Interviewer: The target is H/ACA ribonucleoprotein complex subunit 2 from Tubulinosematidae: MTTSSIDPRATPLASEDQCSQLYTKIKILRNAKNVRIGINEVTKVLNDGKAQLVAIAADIVPFEIIQTLPMICEDKNVSFIFCRSSAALGNATGVNRASACVIFYTNDNEYKRNDKIIKDLKLTLG

The starting binder is a nanobody, numbered sequentially rather than by an antibody scheme: QVQLVESGGGLVQAGGSLRLSCVVSGSVSFIKTMGWYRQAPGKQRELVAAIKYVGFTEYVDSVKGRFTISKDNAKKTVYLQMNSLKPEDTADYFCNLKRMFDPSDEVWGQGTQVTVSS

Modelled complex:
Amino acid sequence: MTTSSIDPRATPLASEDQCSQLYTKIKILRNAKNVRIGINEVTKVLNDGKAQLVAIAADIVPFEIIQTLPMICEDKNVSFIFCRSSAALGNATGVNRASACVIFYTNDNEYKRNDKIIKDLKLTLG
Amino acid sequence: QVQLVESGGGLVQAGGSLRLSCVVSGSVSFIKTMGWYRQAPGKQRELVAAIKYVGFTEYVDSVKGRFTISKDNAKKTVYLQMNSLKPEDTADYFCNLKRMFDPSDEVWGQGTQVTVSS
């Protein structure tokens, strides 16, 4: 369900079904060290070159807090998508508070299944 | 299915201008990049200009300052404004679309010929 508080600048915006897929994959990957949470950590991972996807919460107020993330993602050639609820994003990461963004990344570990999970998520986003 | 339809090519004298248009038809969720490529006889296809989702642009060095890529999201159209045309710009120009989350699934147009006479 779309809320009236979503800023029209939050594009591309995930559907409710796509958001559910994002949150499910975050829950799976949070214990495997394939996700980082928050603007500072996401920016650090973007600069490392291992980033695969950034999910950005569309309901962050003011929007200016997160508005540079799409630009950084495009500069680093990293795909991004807006999800609909910072509360749901935070809950998926296990921190029990709203989170502005999450980054999915590969690491040097031999967890090939986790890399496939990220790839499969990207394919379902379209 | 997604199709790209180019228009705006033709014959023009050196120093002249043309504007190419590429219309996206069909259903596509999110576009990562739209671009123009060109291929002269006997040469490989090369990138001319690209415009990314948030609006960053790229150009091959030989067209910088002369060509401008732009888009109109409401019309699902990308444009290439070509000014100060030179005979070496003569080529078939092709529109290209890359999807945001599966960039290996590209779409190409049929091309439009640009001929620049000296």
């Amino acid at each position: 369900m779309t809320t009236s508080s979503i800023d029209p600048r939050a594009t591309p915006l995930a559907s409710e079904d796509q958001c559910s897929q994002l949150y499910t994959k975050i829950k799976i990957l949070r214990n495997a060290k394939n996700v980082r949470i928050g603007i500072n950590e996401v920016t650090k991972v973007l600069n490392d070159g291992k980033a695969q996807l950034v999910a950005i919460a569309a309901d962050i107020v003011p929007f200016e807090i997160i508005q540079t993330l799409p630009m950084i993602c495009e500069d680093k050639n990293v795909s991004f998508i807006f999800c609909r609820s910072s509360a749901a994003l935070g809950n998926a990461t296990g921190v029990n508070r709203a989170s502005a963004c999450v980054i999915f990344y590969t690491n040097d570990n031999e967890y090939k299944r986790n890399d496939k999970i990220i790839k499969d998520l990207k394919l379902t986003l379209g | 299915q997604v199709q790209l339809v180019e228009s705006g090519g033709g014959l023009v004298q050196a120093g002249g201008s043309l504007r190419l248009s590429c219309v996206v038809s069909g259903s596509v969720s999110f576009i990562k990049t739209m671009g123009w490529y060109r291929q002269a006889p006997g040469k490989q296809r090369e990138l001319v200009a690209a415009i990314k989702y948030v609006g960053f642009t790229e150009y091959v060095d030989s067209v910088k300052g002369r060509f401008t890529i732009s888009k109109d999201n409401a019309k699902k159209t990308v444009y290439l404004q070509m000014n100060s045309l030179k005979p070496e710009d003569t080529a078939d120009y092709f529109c290209n679309l890359k999807r945001m989350f599966d960039p290996s699934d590209e779409v190409w147009g049929q091309g439009t010929q640009v001929t620049v006479s000296s």

Where do they meet?

Designer: The binder's CDR2 lies against the target's helical Pro70, Met71, Glu74 and Asp75, strand residue Phe80, and loop residues Thr11 and Pro12. CDR1 reaches target Pro12 and Asn77, while CDR3 covers a largely hydrophobic patch around target Ile81, Leu123 and Leu125. All structures and outcomes here are computed, not measured.

Interviewer: Take histidine in place of binder Tyr53, which hydrogen-bonds to target Thr11, and valine in place of Phe101, which contacts target Leu53, Ser79, Phe80, Ile81, Lys122, Leu125 and Gly126. True or false: this mutant binds less tightly than the start.

Designer: True, it is predicted to bind less tightly. No reliable pose emerges, but both smaller side chains may leave surface uncovered.

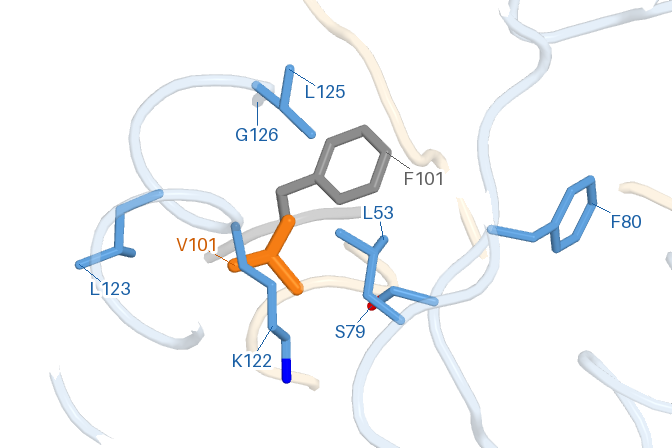
Valine in place of Phe101 near target Phe80 and Leu125, with the old side chain gray, the new orange and target residues blue. Each close-up shows one of several predicted models, with close polar atoms joined by dashes; the discussion ignores those that don't recur across predictions.

Interviewer: Consider alanine in place of Phe101, with glycine in place of Phe56, which rests on target Met71, Glu74 and Asp75. Would that improve on the parent sequence?

Designer: No, it is a predicted setback. Its placement is uncertain, though removing both rings plausibly costs packing.

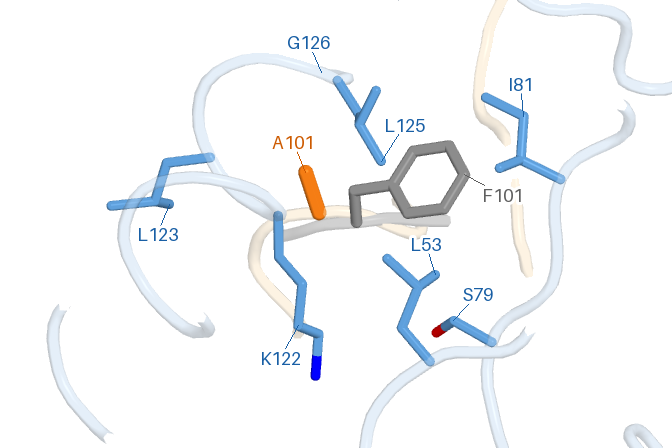
Alanine in place of Phe101, overlaid on the parent pose near target Ile81 and Leu125.

Interviewer: Predict complex formation with lysine in place of Tyr53, whose ring meets target Thr11, Pro12 and Phe80, and asparagine in place of Gly55, which grazes target Glu74.

Designer: It is predicted to be disfavoured, with no dependable structure. Lysine may replace a flat ring poorly, or asparagine may strain the loop.

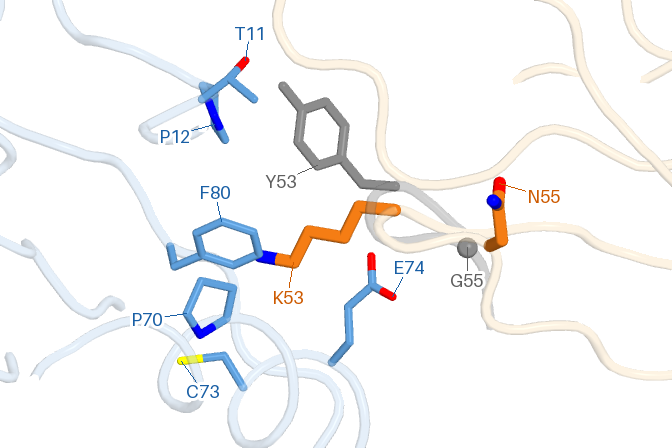
Lysine and asparagine in place of Tyr53 and Gly55, overlaid on the parent pose near target Thr11 and Glu74.

Interviewer: Binder Phe30 touches target Pro12, and binder Val54 touches target Pro70, Glu74 and Phe80. Does serine in place of Phe30, with aspartate in place of Val54, weaken binding?

Designer: Yes, in the prediction it does. The contacts are unresolved, but both substitutions remove hydrophobic surface, and target Glu74 could repel the aspartate.

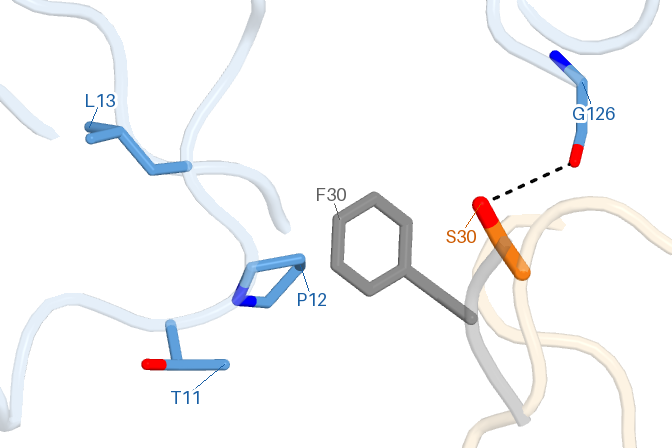
Serine in place of Phe30, near target Pro12 and Leu13.

Interviewer: Does arginine in place of Phe56, on the target helix, enhance binding alongside valine in place of Phe101, on the hydrophobic patch?

Designer: No, it reduces predicted binding, and the pose is unsettled. Any attraction between arginine and the acidic helix apparently fails to offset the missing rings.

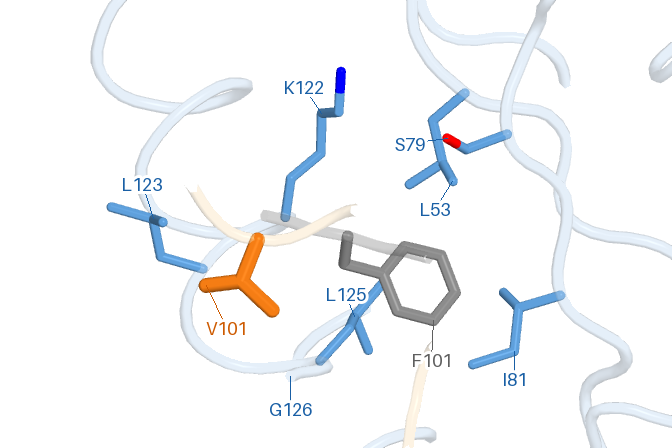
Valine in place of Phe101, overlaid on the parent pose near target Leu53 and Ile81.

Interviewer: True or false: leucine in place of Val54, beside target Pro70, Glu74 and Phe80, loosens binding.

Designer: False; modelled binding is tighter, and this mutant becomes the parent sequence. Leucine keeps those contacts and reaches target Met71, so its extra length probably fills the space better. Nearby, binder Lys52 gains a hydrogen bond to target Glu74's backbone, and binder Phe56 leaves target Asp75.

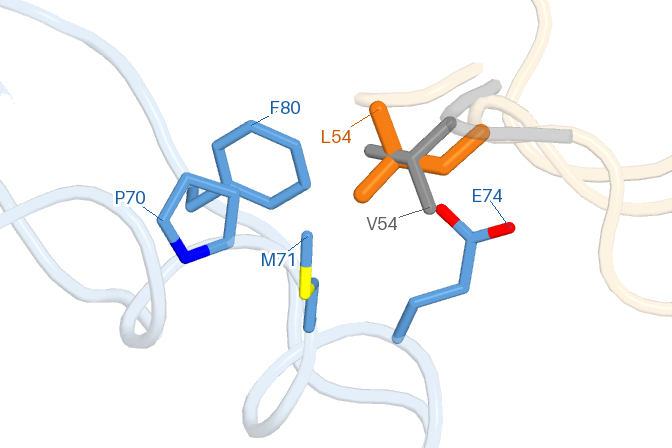
Leucine in place of Val54, among target Pro70, Met71, Glu74 and Phe80.

Interviewer: Binder Tyr53 still meets target Thr11, Pro12 and Phe80, while binder Ser104 has no lasting contact. Would histidine in place of Tyr53 and glycine in place of Ser104 be an improvement?

Designer: No, a computed setback. Histidine hydrogen-bonds to target Thr11, but both it and binder Leu54 lose touch with target Phe80. Thinner packing may be responsible, though glycine could also loosen CDR3.

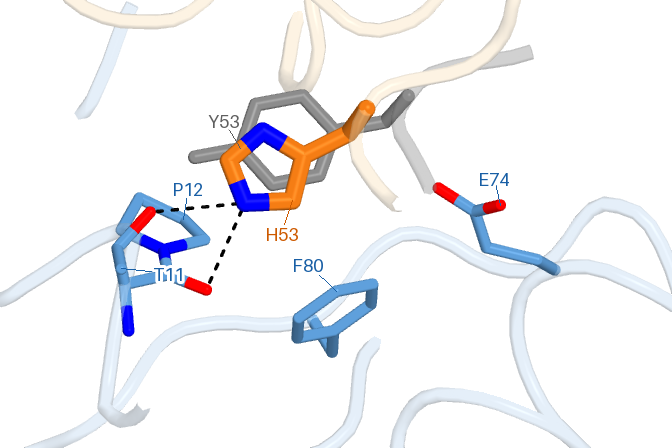
Histidine in place of Tyr53, near target Thr11, Pro12 and Phe80.

Interviewer: Binder Lys32 hydrogen-bonds to target Asn77's backbone, and binder Phe56 now only brushes target Met71 and Glu74. Predict complex formation with glycine in place of Lys32 and serine in place of Phe56.

Designer: It is predicted to be favoured, and both substitutions carry forward. Glycine makes no stable contact, while serine hydrogen-bonds to target Glu74. A hydroxyl may suit that acidic residue better than a loosely held ring, but the substitutions' effects cannot be separated.

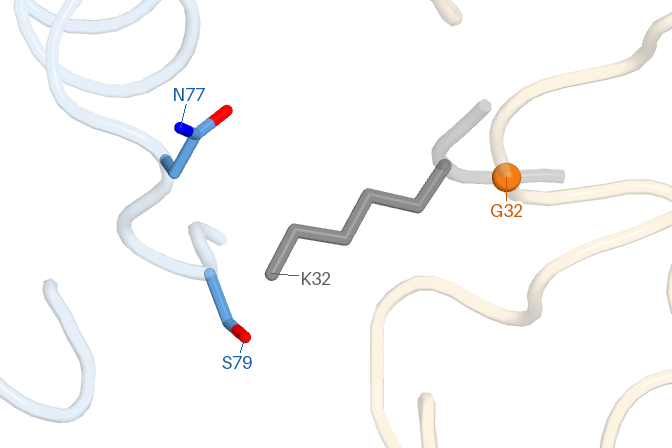
Glycine in place of Lys32, near target Asn77 and Ser79.

Interviewer: Binder Lys52 now hydrogen-bonds to target Glu74 and Asn77. Does arginine in place of Lys52, with alanine in place of Phe101 on the hydrophobic patch, weaken binding?

Designer: Yes, predicted binding is far weaker. Without a trustworthy pose, I can only infer that alanine underfills the patch or arginine disturbs those bonds.

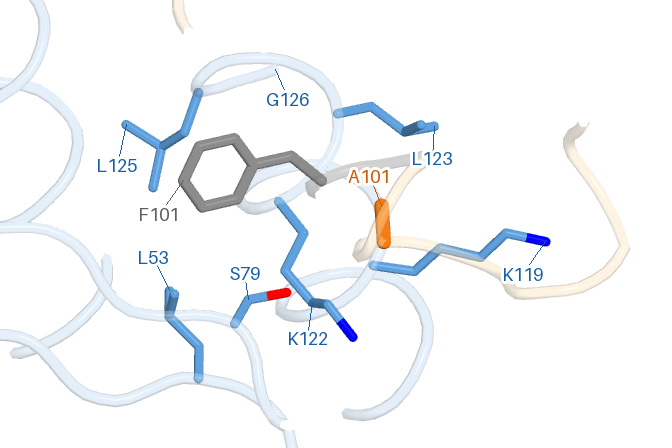
Alanine in place of Phe101, near target Leu53, Lys122 and Leu125.

Interviewer: Take aspartate in place of Tyr53, against target Thr11 and Pro12, and methionine in place of Leu54, between the target's helix and Phe80. Does this mutant enhance binding?

Designer: No, it sharply reduces expected binding, and no clear arrangement emerges. A short, charged side chain probably cannot reproduce tyrosine's packing, and flexible methionine may add a cost.

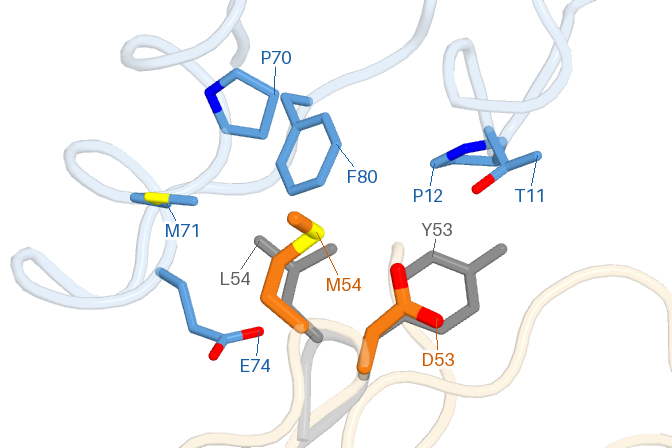
Aspartate and methionine in place of Tyr53 and Leu54, near target Pro12, Glu74 and Phe80.

Interviewer: Phenylalanine in place of Tyr53 removes a hydroxyl near target Thr11, and leucine in place of Phe101 changes the group on the hydrophobic patch. True or false: this mutant binds less tightly than the parent sequence.

Designer: True, as modelled. Phenylalanine touches target Thr11 and Phe80 but lacks the hydrogen bond to Thr11, while leucine retains only target Leu125 and Gly126. Either loss could matter.

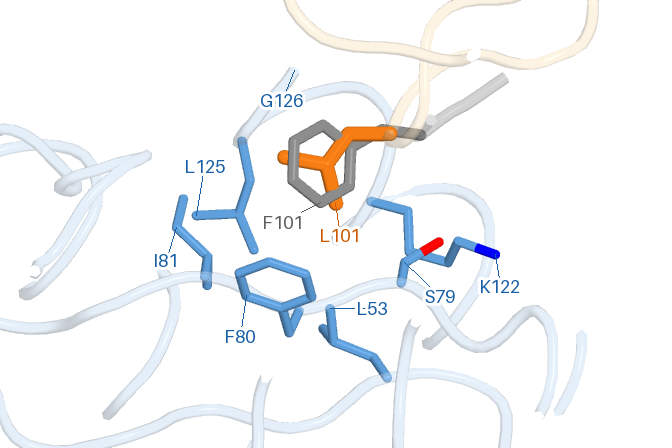
Leucine in place of Phe101, near target Ile81, Leu125 and Gly126.

Interviewer: Binder Asp102 leans on target Leu123, and binder Asp105 has no steady partner. Would asparagine in place of Asp102 and tyrosine in place of Asp105 improve the binder?

Designer: Yes, a predicted improvement, and both join the parent sequence. Asparagine hydrogen-bonds to the backbone of target Lys122 and Gly126, and both new residues contact target Leu123. Unlike aspartate, an amide can donate bonds to carbonyls at a helix end, and a ring can cover leucine, so both may contribute.

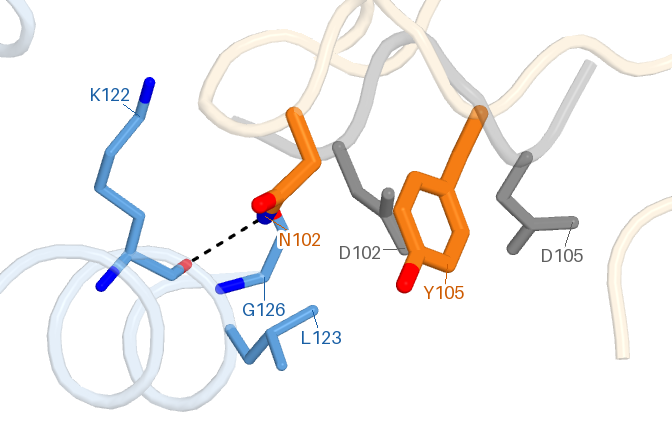
Asparagine and tyrosine in place of Asp102 and Asp105, near target Lys122, Leu123 and Gly126.

Interviewer: Predict complex formation with glutamate in place of Asn102, which makes those backbone bonds, and asparagine in place of Leu54, against target Pro70, Met71 and Phe80.

Designer: It is predicted to be strongly disfavoured. The geometry is uncertain, but glutamate cannot donate those bonds, and polar asparagine probably suits leucine's greasy surroundings poorly.

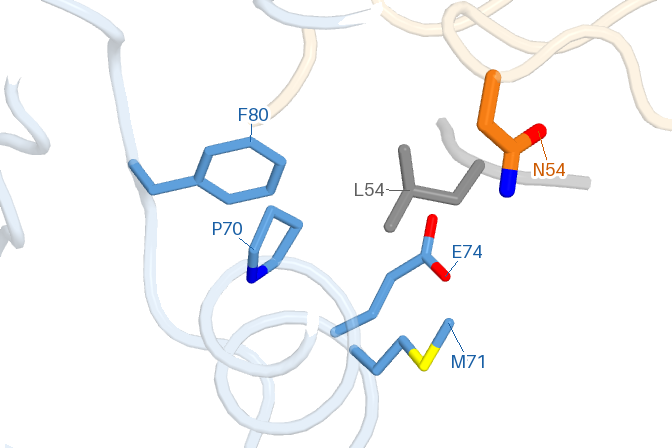
Asparagine in place of Leu54, near target Pro70, Met71 and Phe80.

Interviewer: Binder Phe101 now touches target Pro12, Ile81, Leu125 and Gly126. Does aspartate in place of Phe101, with glutamine in place of the backbone-binding Asn102, weaken binding?

Designer: Yes, it is expected to. The pose shifts: aspartate hydrogen-bonds to target Ser79 and forms a salt bridge with target Lys122, while glutamine finds no lasting partner. Binder Phe30 moves from target Pro12 toward Leu125, and binder Lys52 loses its hydrogen bonds. The new polar contacts seemingly cannot repay those losses.

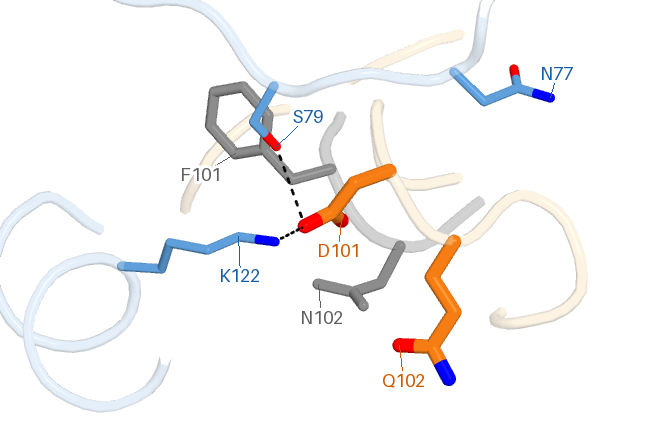
Aspartate and glutamine in place of Phe101 and Asn102, near target Ser79 and Lys122, with the parent overlaid on the mutant's pose.

Interviewer: Does tryptophan in place of Phe30, on target Pro12, enhance binding together with leucine in place of Phe101, on the hydrophobic patch?

Designer: No, predicted binding is about the same, so the parent sequence stays. Leucine holds target Ile81, Leu125 and Gly126, while tryptophan spans target Pro12 and Ile81. Binder Asn102 loses its bond to target Gly126. The larger ring may compensate for the smaller leucine.

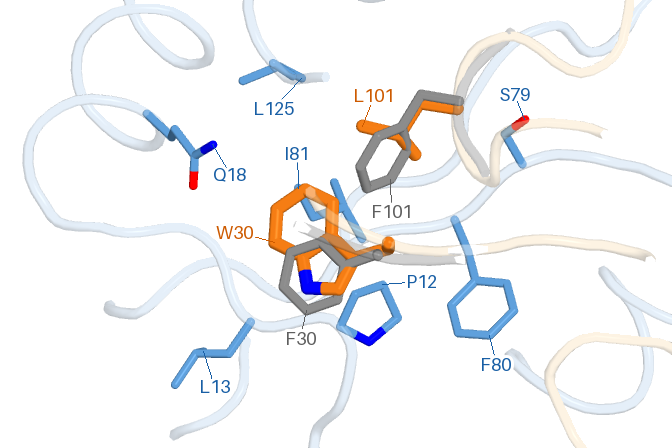
Tryptophan and leucine in place of Phe30 and Phe101, near target Pro12, Ile81 and Leu125.

Interviewer: Which sequence ranks highest overall?

Designer: The one carrying Gly32, Leu54, Ser56, Asn102 and Tyr105, which has a confidently modelled interface and is predicted to bind far better than the start: QVQLVESGGGLVQAGGSLRLSCVVSGSVSFIGTMGWYRQAPGKQRELVAAIKYLGSTEYVDSVKGRFTISKDNAKKTVYLQMNSLKPEDTADYFCNLKRMFNPSYEVWGQGTQVTVSS

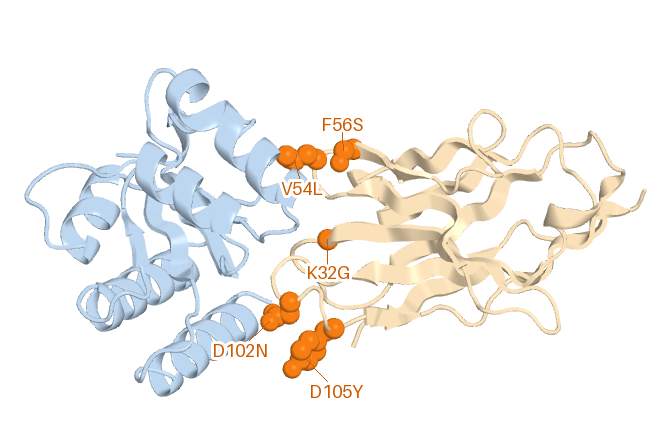
The whole complex, with the target pale blue, the binder pale orange and side chains differing from the start as orange spheres.

Interviewer: What does this target want from a binder?

Designer: In CDR2, the predictions favour tyrosine at 53 to pack and hydrogen-bond at target Thr11, and leucine at 54 to span target Pro70, Met71 and Phe80. Binder Lys52 and Ser56 flank them with hydrogen bonds to target Glu74. In CDR1, an aromatic at 30 covers target Pro12.

In CDR3, Met100's backbone bonds to target Ser79. The predictions favour a bulky hydrophobic residue at 101, asparagine at 102 for the target's backbone, and tyrosine at 105 against target Leu123.

They disfavour mutants that replace Tyr53, make 54 polar, make 101 small or acidic, or lengthen 102. Only the leucine at 54 is assessed alone, so the other preferences are inferred from contacts and paired substitutions.